# Side-chain swaps in a minibinder against a Synergistales aldolase

Target, 2,4-dihydroxyhept-2-ene-1,7-dioic acid aldolase from Synergistales (possibly a single domain): MANMKERLRNGEALIGTFAVVPSTDSIEILALGGFDFAVLDREHGPHSVEKLQDMVRVAQLHEMGTLVRVPENCEKEILWALDTGADGVLVPMIETASDAANAVKASKYAPIGHRGVALVRSSRYGSLEISSYLNKANEDTFVALQCENTKGLANLEEIASTPGVDMIFFGPFDMSASLGIPGKVDDPKVRDAAARVLDVCKKFGKAAGTFATSADGAARYIKEGFNAVGLGIEAAIYLNAVTSLVKAAKDEAKK

Starting binder, 63 residues: MSREEYLELFERWFMRMFERDLRQLRRWARENGVSEEEFEERKREMVRNYRAVYREQFGDFLS

Computed backbone of the complex, before any changes:
């Protein structure tokens, strides 16, 4: 199975979504629906590590990629996320090269980093030959860093050039707030920031990701050169579908 | 999972995003020497813009 890192390297554009419902059934439906990856959101969502591990297992059965969005750039949070067997992490609030290096070192085993070795799901509970596992994990583990404020944007070249970084994930809403124009994601200042992320990622051979609220928005980002788009939030997708179906039925009954 | 529990998950996600972005706006205001009066005006604009995004995401559900 080609993992997210390999698919992106092969030039695929990936469409995923943000998952906040702590349900293996919800994850399975996302995969059956054709999402290429899910961001399992621990920054803004309710996932326990135990439930997270179950959701990762289900996603892997359906060959859907998994990134865990950690609540902060914290060694323990990154360790717990990766020990589930997820493909990688999405780390918020990256502003400096030091922040980038910290996230990479927390994500990788020695000699690249200092991620702790354990007999957990990611290592298949010790059923794998240990040195082969450690080398493969260091090669495969996906490290995505959020660019979501003007400080991170100003330092973006040294962030993106950090060895072990795989993706810069542009946050248009966060960036708009950092620019003093919160919510104006189509403003030229926000679009210029997105273009800078694309240029820097191209310069250093890194993938570029972003968030979109509509299919048209996601398609536009892909056409502009983004390699991965988180499209909406699964809870909202589901609720809108149910609400629209009920509304349509009631409107039709009134005719 | 009930309709109310489902709504709570999304509303929590949205409110955390809003709160983080509000901290970013406060940081912008400090860095640019923005008066409290101007910060409050931009905060009100933020509320309107983010409500528009929330309404777009939920369509008629919020009406």
């Amino acid at each position: 199975m080609a993992n997210m890192k390999e698919r992106l390297r092969n030039g695929e554009a990936l469409i995923g979504t943000f998952a906040v419902v702590p349900s293996t059934d919800s994850i399975e439906i996302l995969a059956l629906g054709g999402f290429d990856f899910a961001v399992l959101d621990r920054e803004h969502g309710p996932h326990s590590v135990e439930k997270l591990q179950d959701m990762v297992r289900v996603a892997q059965l359906h060959e859907m990629g998994t990134l865990v969005r950690v609540p902060e750039n914290c060694e323990k949070e990154i360790l717990w996320a990766l020990d589930t067997g997820a493909d990688g992490v999405l780390v918020p609030m990256i502003e400096t090269a030091s922040d980038a290096a910290n996230a990479v070192k927390a994500s990788k085993y020695a000699p690249i980093g200092h991620r702790g070795v354990a007999l957990v799901r990611s290592s298949r509970y010790g059923s794998l030959e240990i040195s082969s596992y450690l080398n493969k994990a260091n090669e495969d583990t996906f490290v995505a860093l959020q660019c979501e404020n003007t400080k991170g944007l100003a330092n973006l070249e040294e962030i993106a050039s950090t060895p072990g970084v795989d993706m810069i994930f542009f946050g248009p809403f966060d960036m708009s707030a950092s620019l003093g124009i919160p919510g104006k994601v189509d403003d030229p200042k926000v679009r210029d920031a997105a273009a800078r992320v694309l240029d820097v990622c191209k310069k250093f051979g890194k993938a570029a990701g972003t968030f979109a609220t509509s299919a048209d928005g996601a398609a536009r980002y892909i056409k502009e050169g983004f390699n991965a788009v988180g499209l909406g939030i699964e809870a909202a997708i589901y609720l809108n579908a149910v609400t629209s179906l009920v509304k349509a039925a009631k409107d039709e009954a009134k005719k | 999972m009930s309709r109310e529990e489902y709504l709570e998950l999304f509303e929590r996600w949205f409110m955390r995003m809003f709160e983080r972005d509000l901290r970013q706006l406060r940081r912008w205001a400090r860095e640019n020497g923005v008066s409290e009066e101007e910060f409050e005006e931009r905060k009100r604009e933020m509320v309107r813009n983010y409500r528009a995004v929330y309404r777009e995401q939920f369509g008629d559900f919020l009406s």

The binder met the target with two helices. Helix 1 ran from a nonpolar patch (target V21, I233, A236 and L239), past an acidic cluster (D41, E43, E148 and D174), to target residues A177–P182. Helix 2 returned along target G180–K184, F173 and T213.

All structures and binding effects described here were computed by a predictive model, and none was measured. Each variant was compared with the parent sequence, meaning the best design at that point. Swaps always refer to binder residues.

## 1. Q57T

Q57, in helix 2, lay against target T213 and hydrogen-bonded to its backbone. Relative to the parent sequence, the predicted outcome for Q57T was a wash. Threonine lost T213 but kept a main-chain hydrogen bond to target N240, suggesting that the glutamine side chain added little.

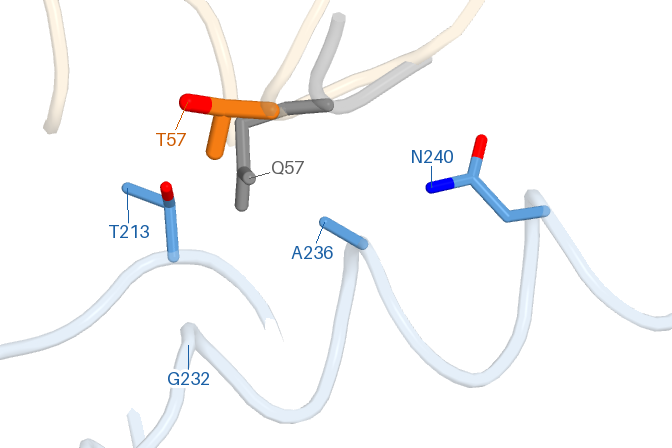
Q57T, with the old side chain in gray, the new one in orange, and target T213, G232, A236 and N240 in blue. These views use one predicted model apiece and draw its polar contacts as dashes; the description keeps to bonds found in a majority of the models.

## 2. D21E

D21, in helix 1, touched target A177 and the like-charged D174. Lengthening it to glutamate produced no expected change in binding. E21 reached target F173 but stayed beside D174, so any repulsion probably persisted, and binder Y6 lost its packing.

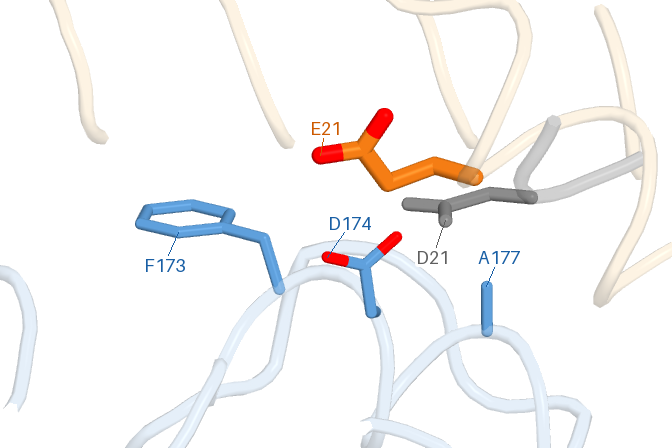
D21E beside target F173, D174 and A177.

## 3. R20Y

R20, in helix 1, formed salt bridges with target E43 and E148 and touched M93. The R20Y form was modelled to perform on a par with the parent sequence. Tyrosine hydrogen-bonded to target E148 and N149 and rested against M93 and D174, plausibly compensating for the lost ion pairs.

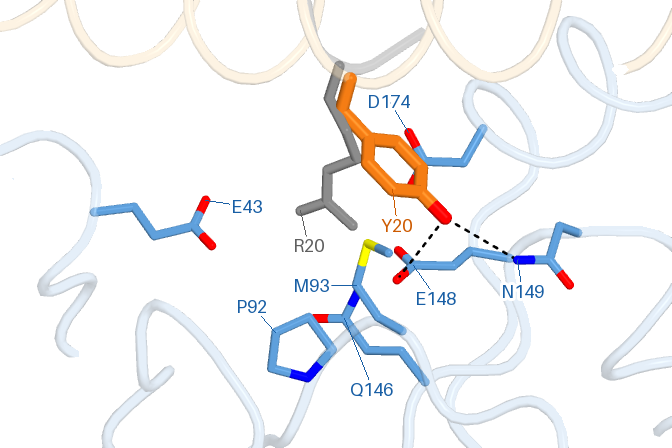
R20Y among target E43, M93, E148, N149 and D174.

## 4. W28N

W28, in helix 1, covered target S178, L179 and G180. The W28N variant's predicted engagement faded sharply. No reliable pose emerged, so the new contacts were unknown, but a small polar amide presumably could not replace the broad indole surface.

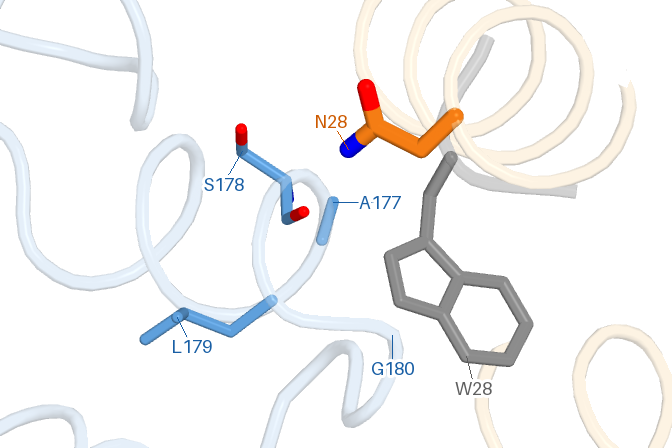
W28N laid onto the parent's pose, near target S178, L179 and G180.

## 5. F58W

F58, in helix 2, sat on target A236 and L239. Computed binding with F58W held. Tryptophan kept target A236 and traded L239 for I233, while binder Q57 lost its bond to target N240. The extra bulk apparently brought no net benefit.

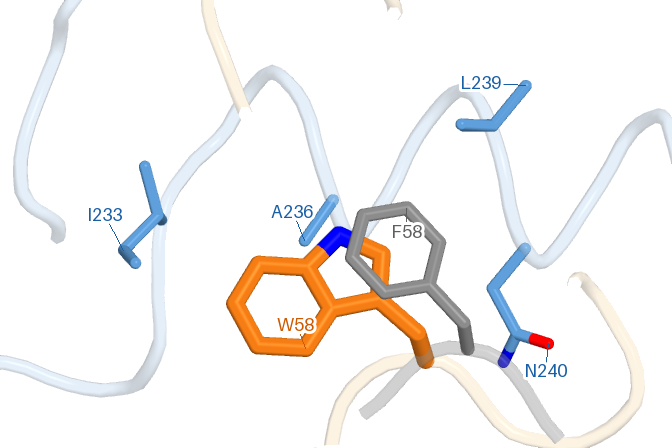
F58W beside target I233, A236, L239 and N240.

## 6. Q24Y

Q24, in helix 1, hydrogen-bonded to the backbone of target E148 and touched A177. The predicted outcome for Q24Y was a gain, and the variant became the parent sequence. Tyrosine hydrogen-bonded to target E148 and N149 and also lay against D174, A177 and S178. A ring tipped with a hydroxyl probably suited this polar site by supplying packing and hydrogen bonds together.

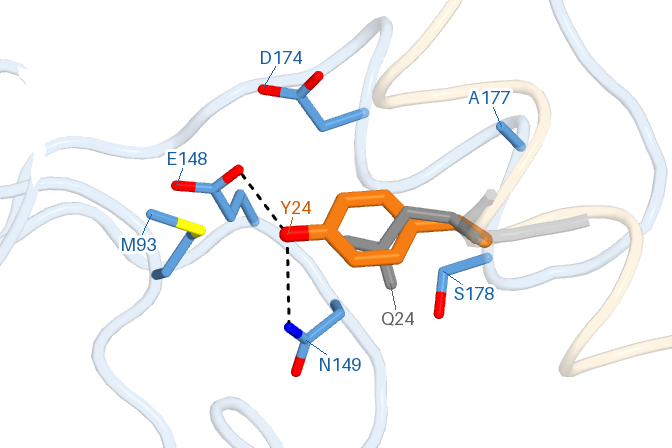
Q24Y among target E148, N149, D174, A177 and S178.

## 7. D60P

D60, in the binder's C-terminal loop, touched target K247. Introducing proline left modelled binding about the same. P60 met target T243 instead, apparently exchanging one peripheral contact for another.

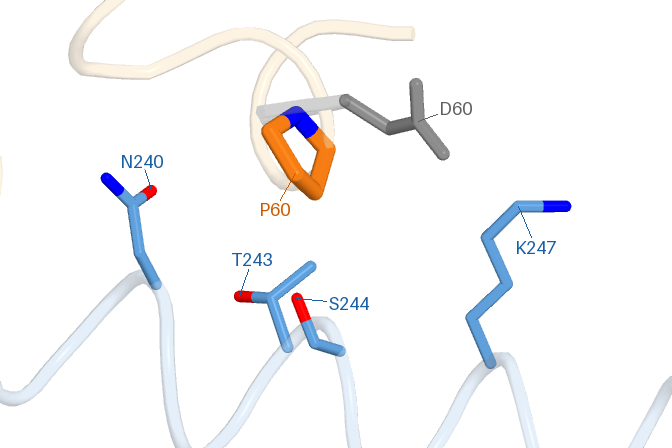
D60P near target N240, T243, S244 and K247.

## 8. D21T

Binder D21 still rested on target D174 and A177. The D21T form was predicted to perform worse than the parent sequence. Threonine replaced the like-charge pairing with a hydrogen bond to target D174, but the packing at this position disappeared, and binder Y24 and Y50 lost target A177 and P182, respectively. Since glutamate had kept packing against D174 and was tolerated, fit may have mattered more than charge.

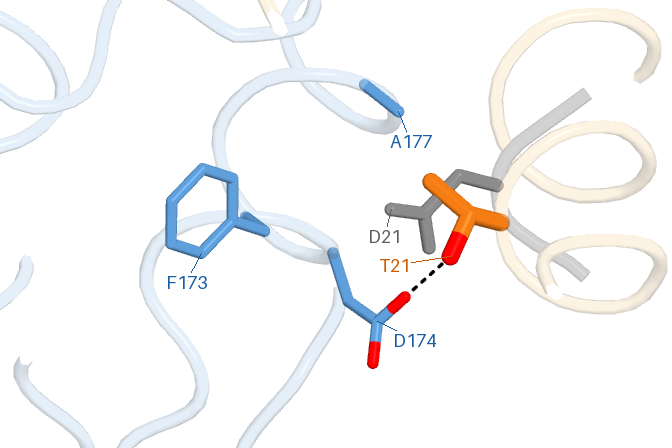
D21T beside target F173, D174 and A177.

## 9. L9K

L9, in helix 1, contacted target V21 and P46. The L9K variant's computed engagement remained steady. Lysine found no lasting partner, but the pose shifted and binder R20 gained packing against target E148, which may have offset the loss.

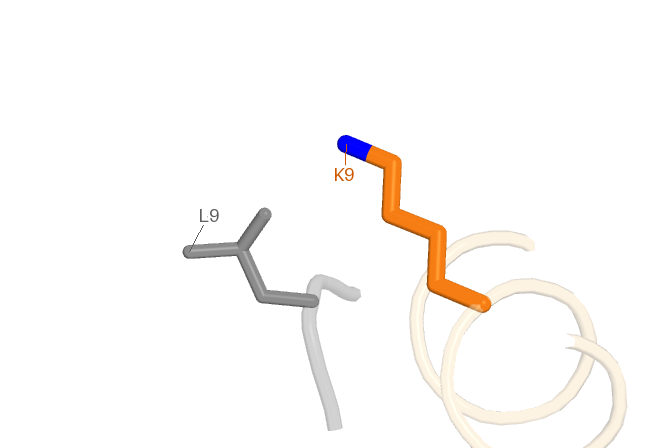
L9K, with the parent binder laid onto the new pose and no target residue close enough to draw.

## 10. Y24K

Binder Y24 spanned target E148, N149, D174, A177 and S178. Predicted binding with Y24K worsened. Lysine formed salt bridges with target E148 and D174 and kept most of the packing, but lost N149. The ion pairs perhaps failed to repay the cost of desolvating and ordering a flexible, charged side chain.

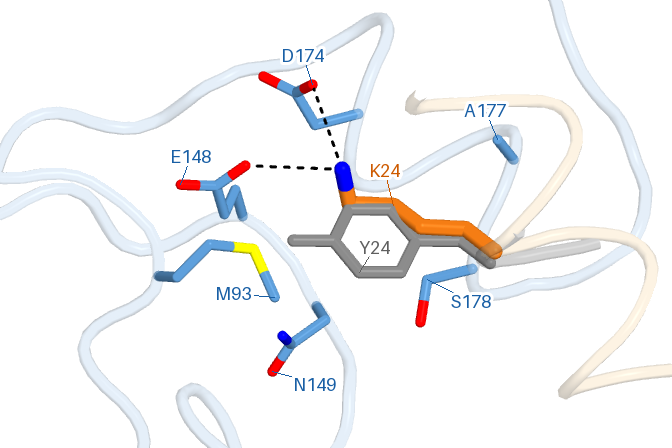
Y24K among target E148, N149, D174, A177 and S178.

## 11. F58L

The ring of binder F58 still lay on target A236 and L239. The predicted outcome for F58L was a large gain, and the swap was carried forward. Leucine touched only target A236, yet binder D60 gained a main-chain hydrogen bond to target N240 and contact with T243. The smaller side chain may have let the adjoining loop settle in a way that neither aromatic residue allowed.

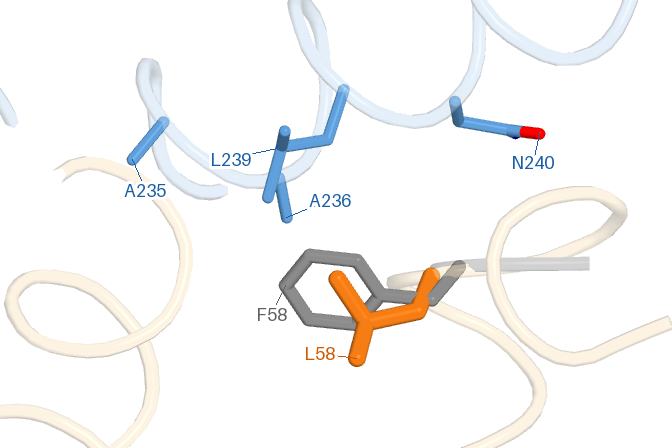
F58L beside target A235, A236, L239 and N240.

## 12. W13S

W13, in helix 1, nestled among target F18, V20, H44, F211 and I233 and hydrogen-bonded to D41. Replacing it with serine caused a large loss of modelled binding. S13 made no stable contact, and binder Y6, Q57 and D60 also lost interactions. Serine was probably too short to reach into this largely nonpolar pocket.

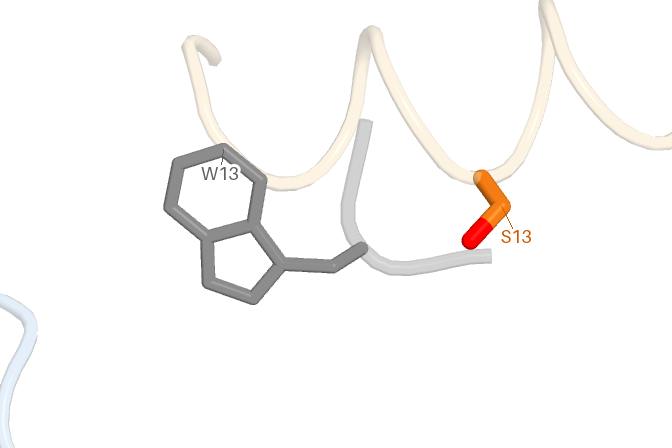
W13S, with the parent binder laid onto the new pose and no target residue close enough to draw.

## 13. R42W

R42, in helix 2, hydrogen-bonded to the backbone of target G180. The R42W form was predicted to perform far worse than the parent sequence. The variant could not be placed with confidence, leaving the cause uncertain. A rigid indole may have crowded the target loop while failing to reproduce arginine's bond.

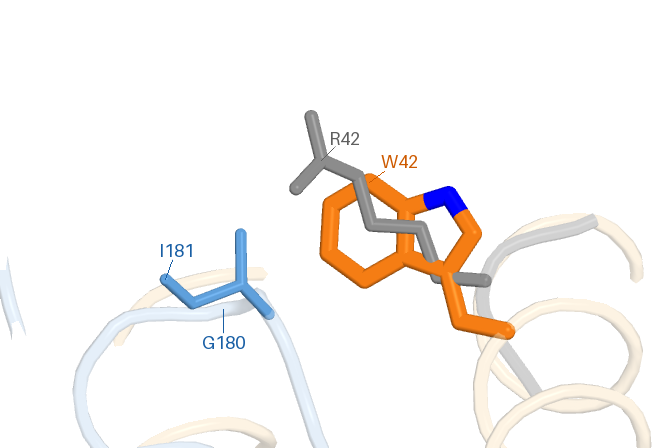
R42W laid onto the parent's pose, near target G180 and I181.

## 14. W13T

Binder W13 filled the pocket between target F18, H44 and I233. The W13T variant's expected engagement fell steeply. Threonine held no persistent contact, and binder Y6 and F10 lost target V21 and I233, respectively. As with serine, a vacated pocket was the likely cause.

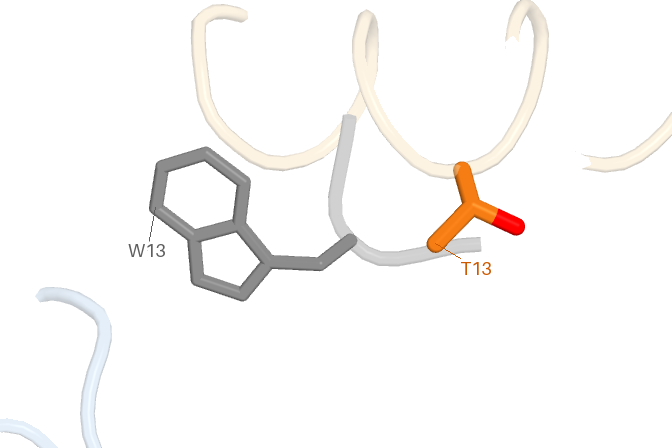
W13T, with the parent binder laid onto the new pose and no target residue within drawing range.

## 15. R3A

R3, near the start of helix 1, only grazed target L239. Predicted binding with R3A improved, and the swap joined the parent sequence. Alanine made the same marginal contact, so the contacts did not explain the gain.

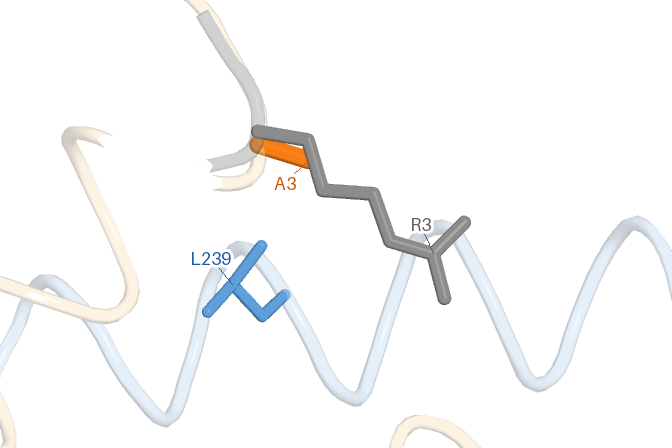
R3A near target L239.

## 16. M17F

M17, in helix 1, leaned on target F173. The computed outcome for M17F was a large loss. Phenylalanine left target F173 and merely brushed H44, while binder W13 lost target F18 and binder Y6 lost target A235 and L239. The rigid ring probably could not fit where flexible methionine had, and so disturbed the seating of the helix.

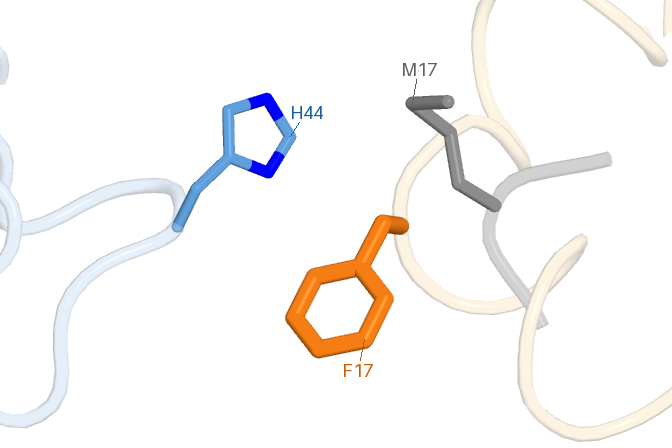
M17F near target H44, with the parent binder laid onto the new pose.

## 17. N49W

N49, in helix 2, hydrogen-bonded to the backbone of target P182 and touched G183. Tryptophan here left predicted binding essentially unchanged. It lay across target G183 and K184, and the added packing may have balanced the missing hydrogen bond.

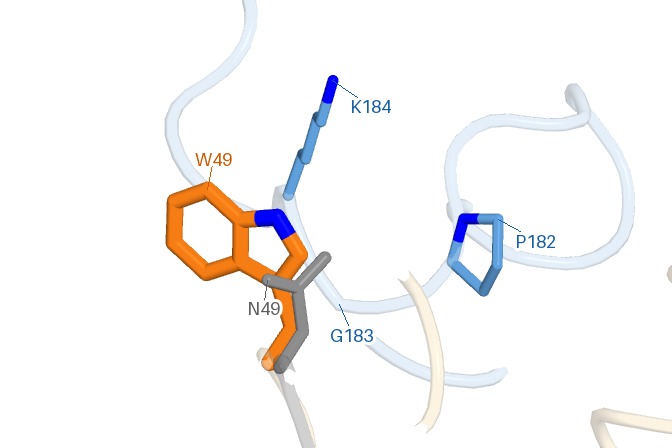
N49W beside target P182, G183 and K184.

## 18. L25F

L25, in helix 1, rested on target G180 and P182. The L25F form was modelled to perform about as well as the parent sequence. Phenylalanine kept the same partners, although binder R42 lost its bond to target G180. Either nonpolar side chain seemed able to cover this loop.

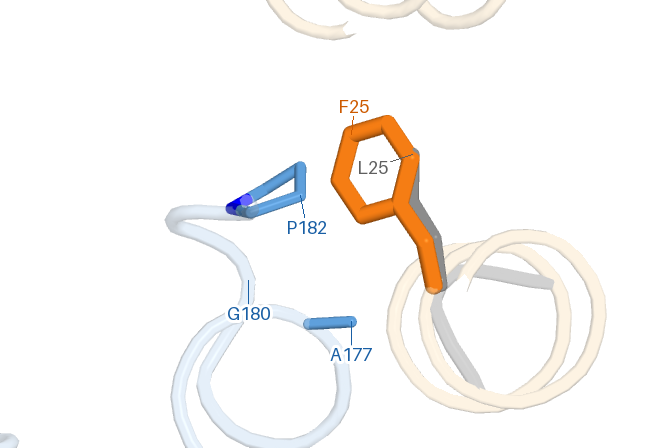
L25F beside target A177, G180 and P182.

## Final design and target preferences

The best design carried R3A/Q24Y/F58L. It was predicted to bind far better than the starting binder, with a confidently modelled interface.

Final binder: MSAEEYLELFERWFMRMFERDLRYLRRWARENGVSEEEFEERKREMVRNYRAVYREQLGDFLS

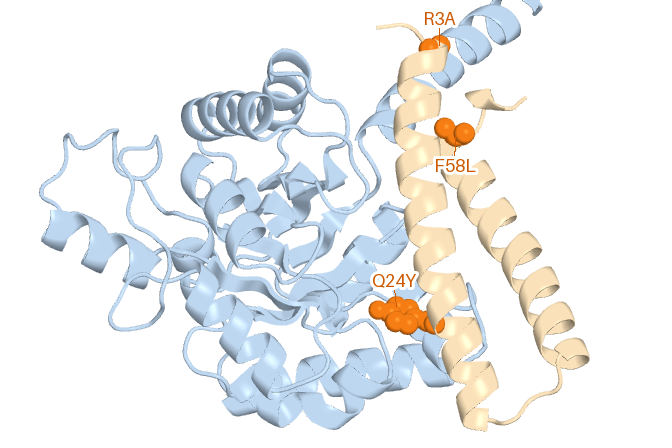
The final complex, with the target in pale blue, the binder in pale orange and the R3A/Q24Y/F58L side chains as orange spheres.

The predictions favored an interface anchored by binder helix 1: tryptophan at 13 in the pocket by target F18 and H44, flexible methionine at 17 against target F173, tyrosine at 24 bonding to target E148 and N149, and tryptophan at 28 over target S178–G180. They also favored leucine over an aromatic ring at binder position 58 and, for unclear reasons, alanine at 3. Arginine was preferred to tryptophan at 42, although L25F suggested that its hydrogen bond alone was dispensable.

The predictions disfavored small polar residues at binder positions 13 and 28, the bulky rings tried at 17 and 42, and lysine at 24. At 21, either acid was accepted while threonine was not, so charge matching alone was a poor guide to this acidic site. Positions 9, 20, 25, 49, 57 and 60 each tolerated the one swap tried, without a predicted gain.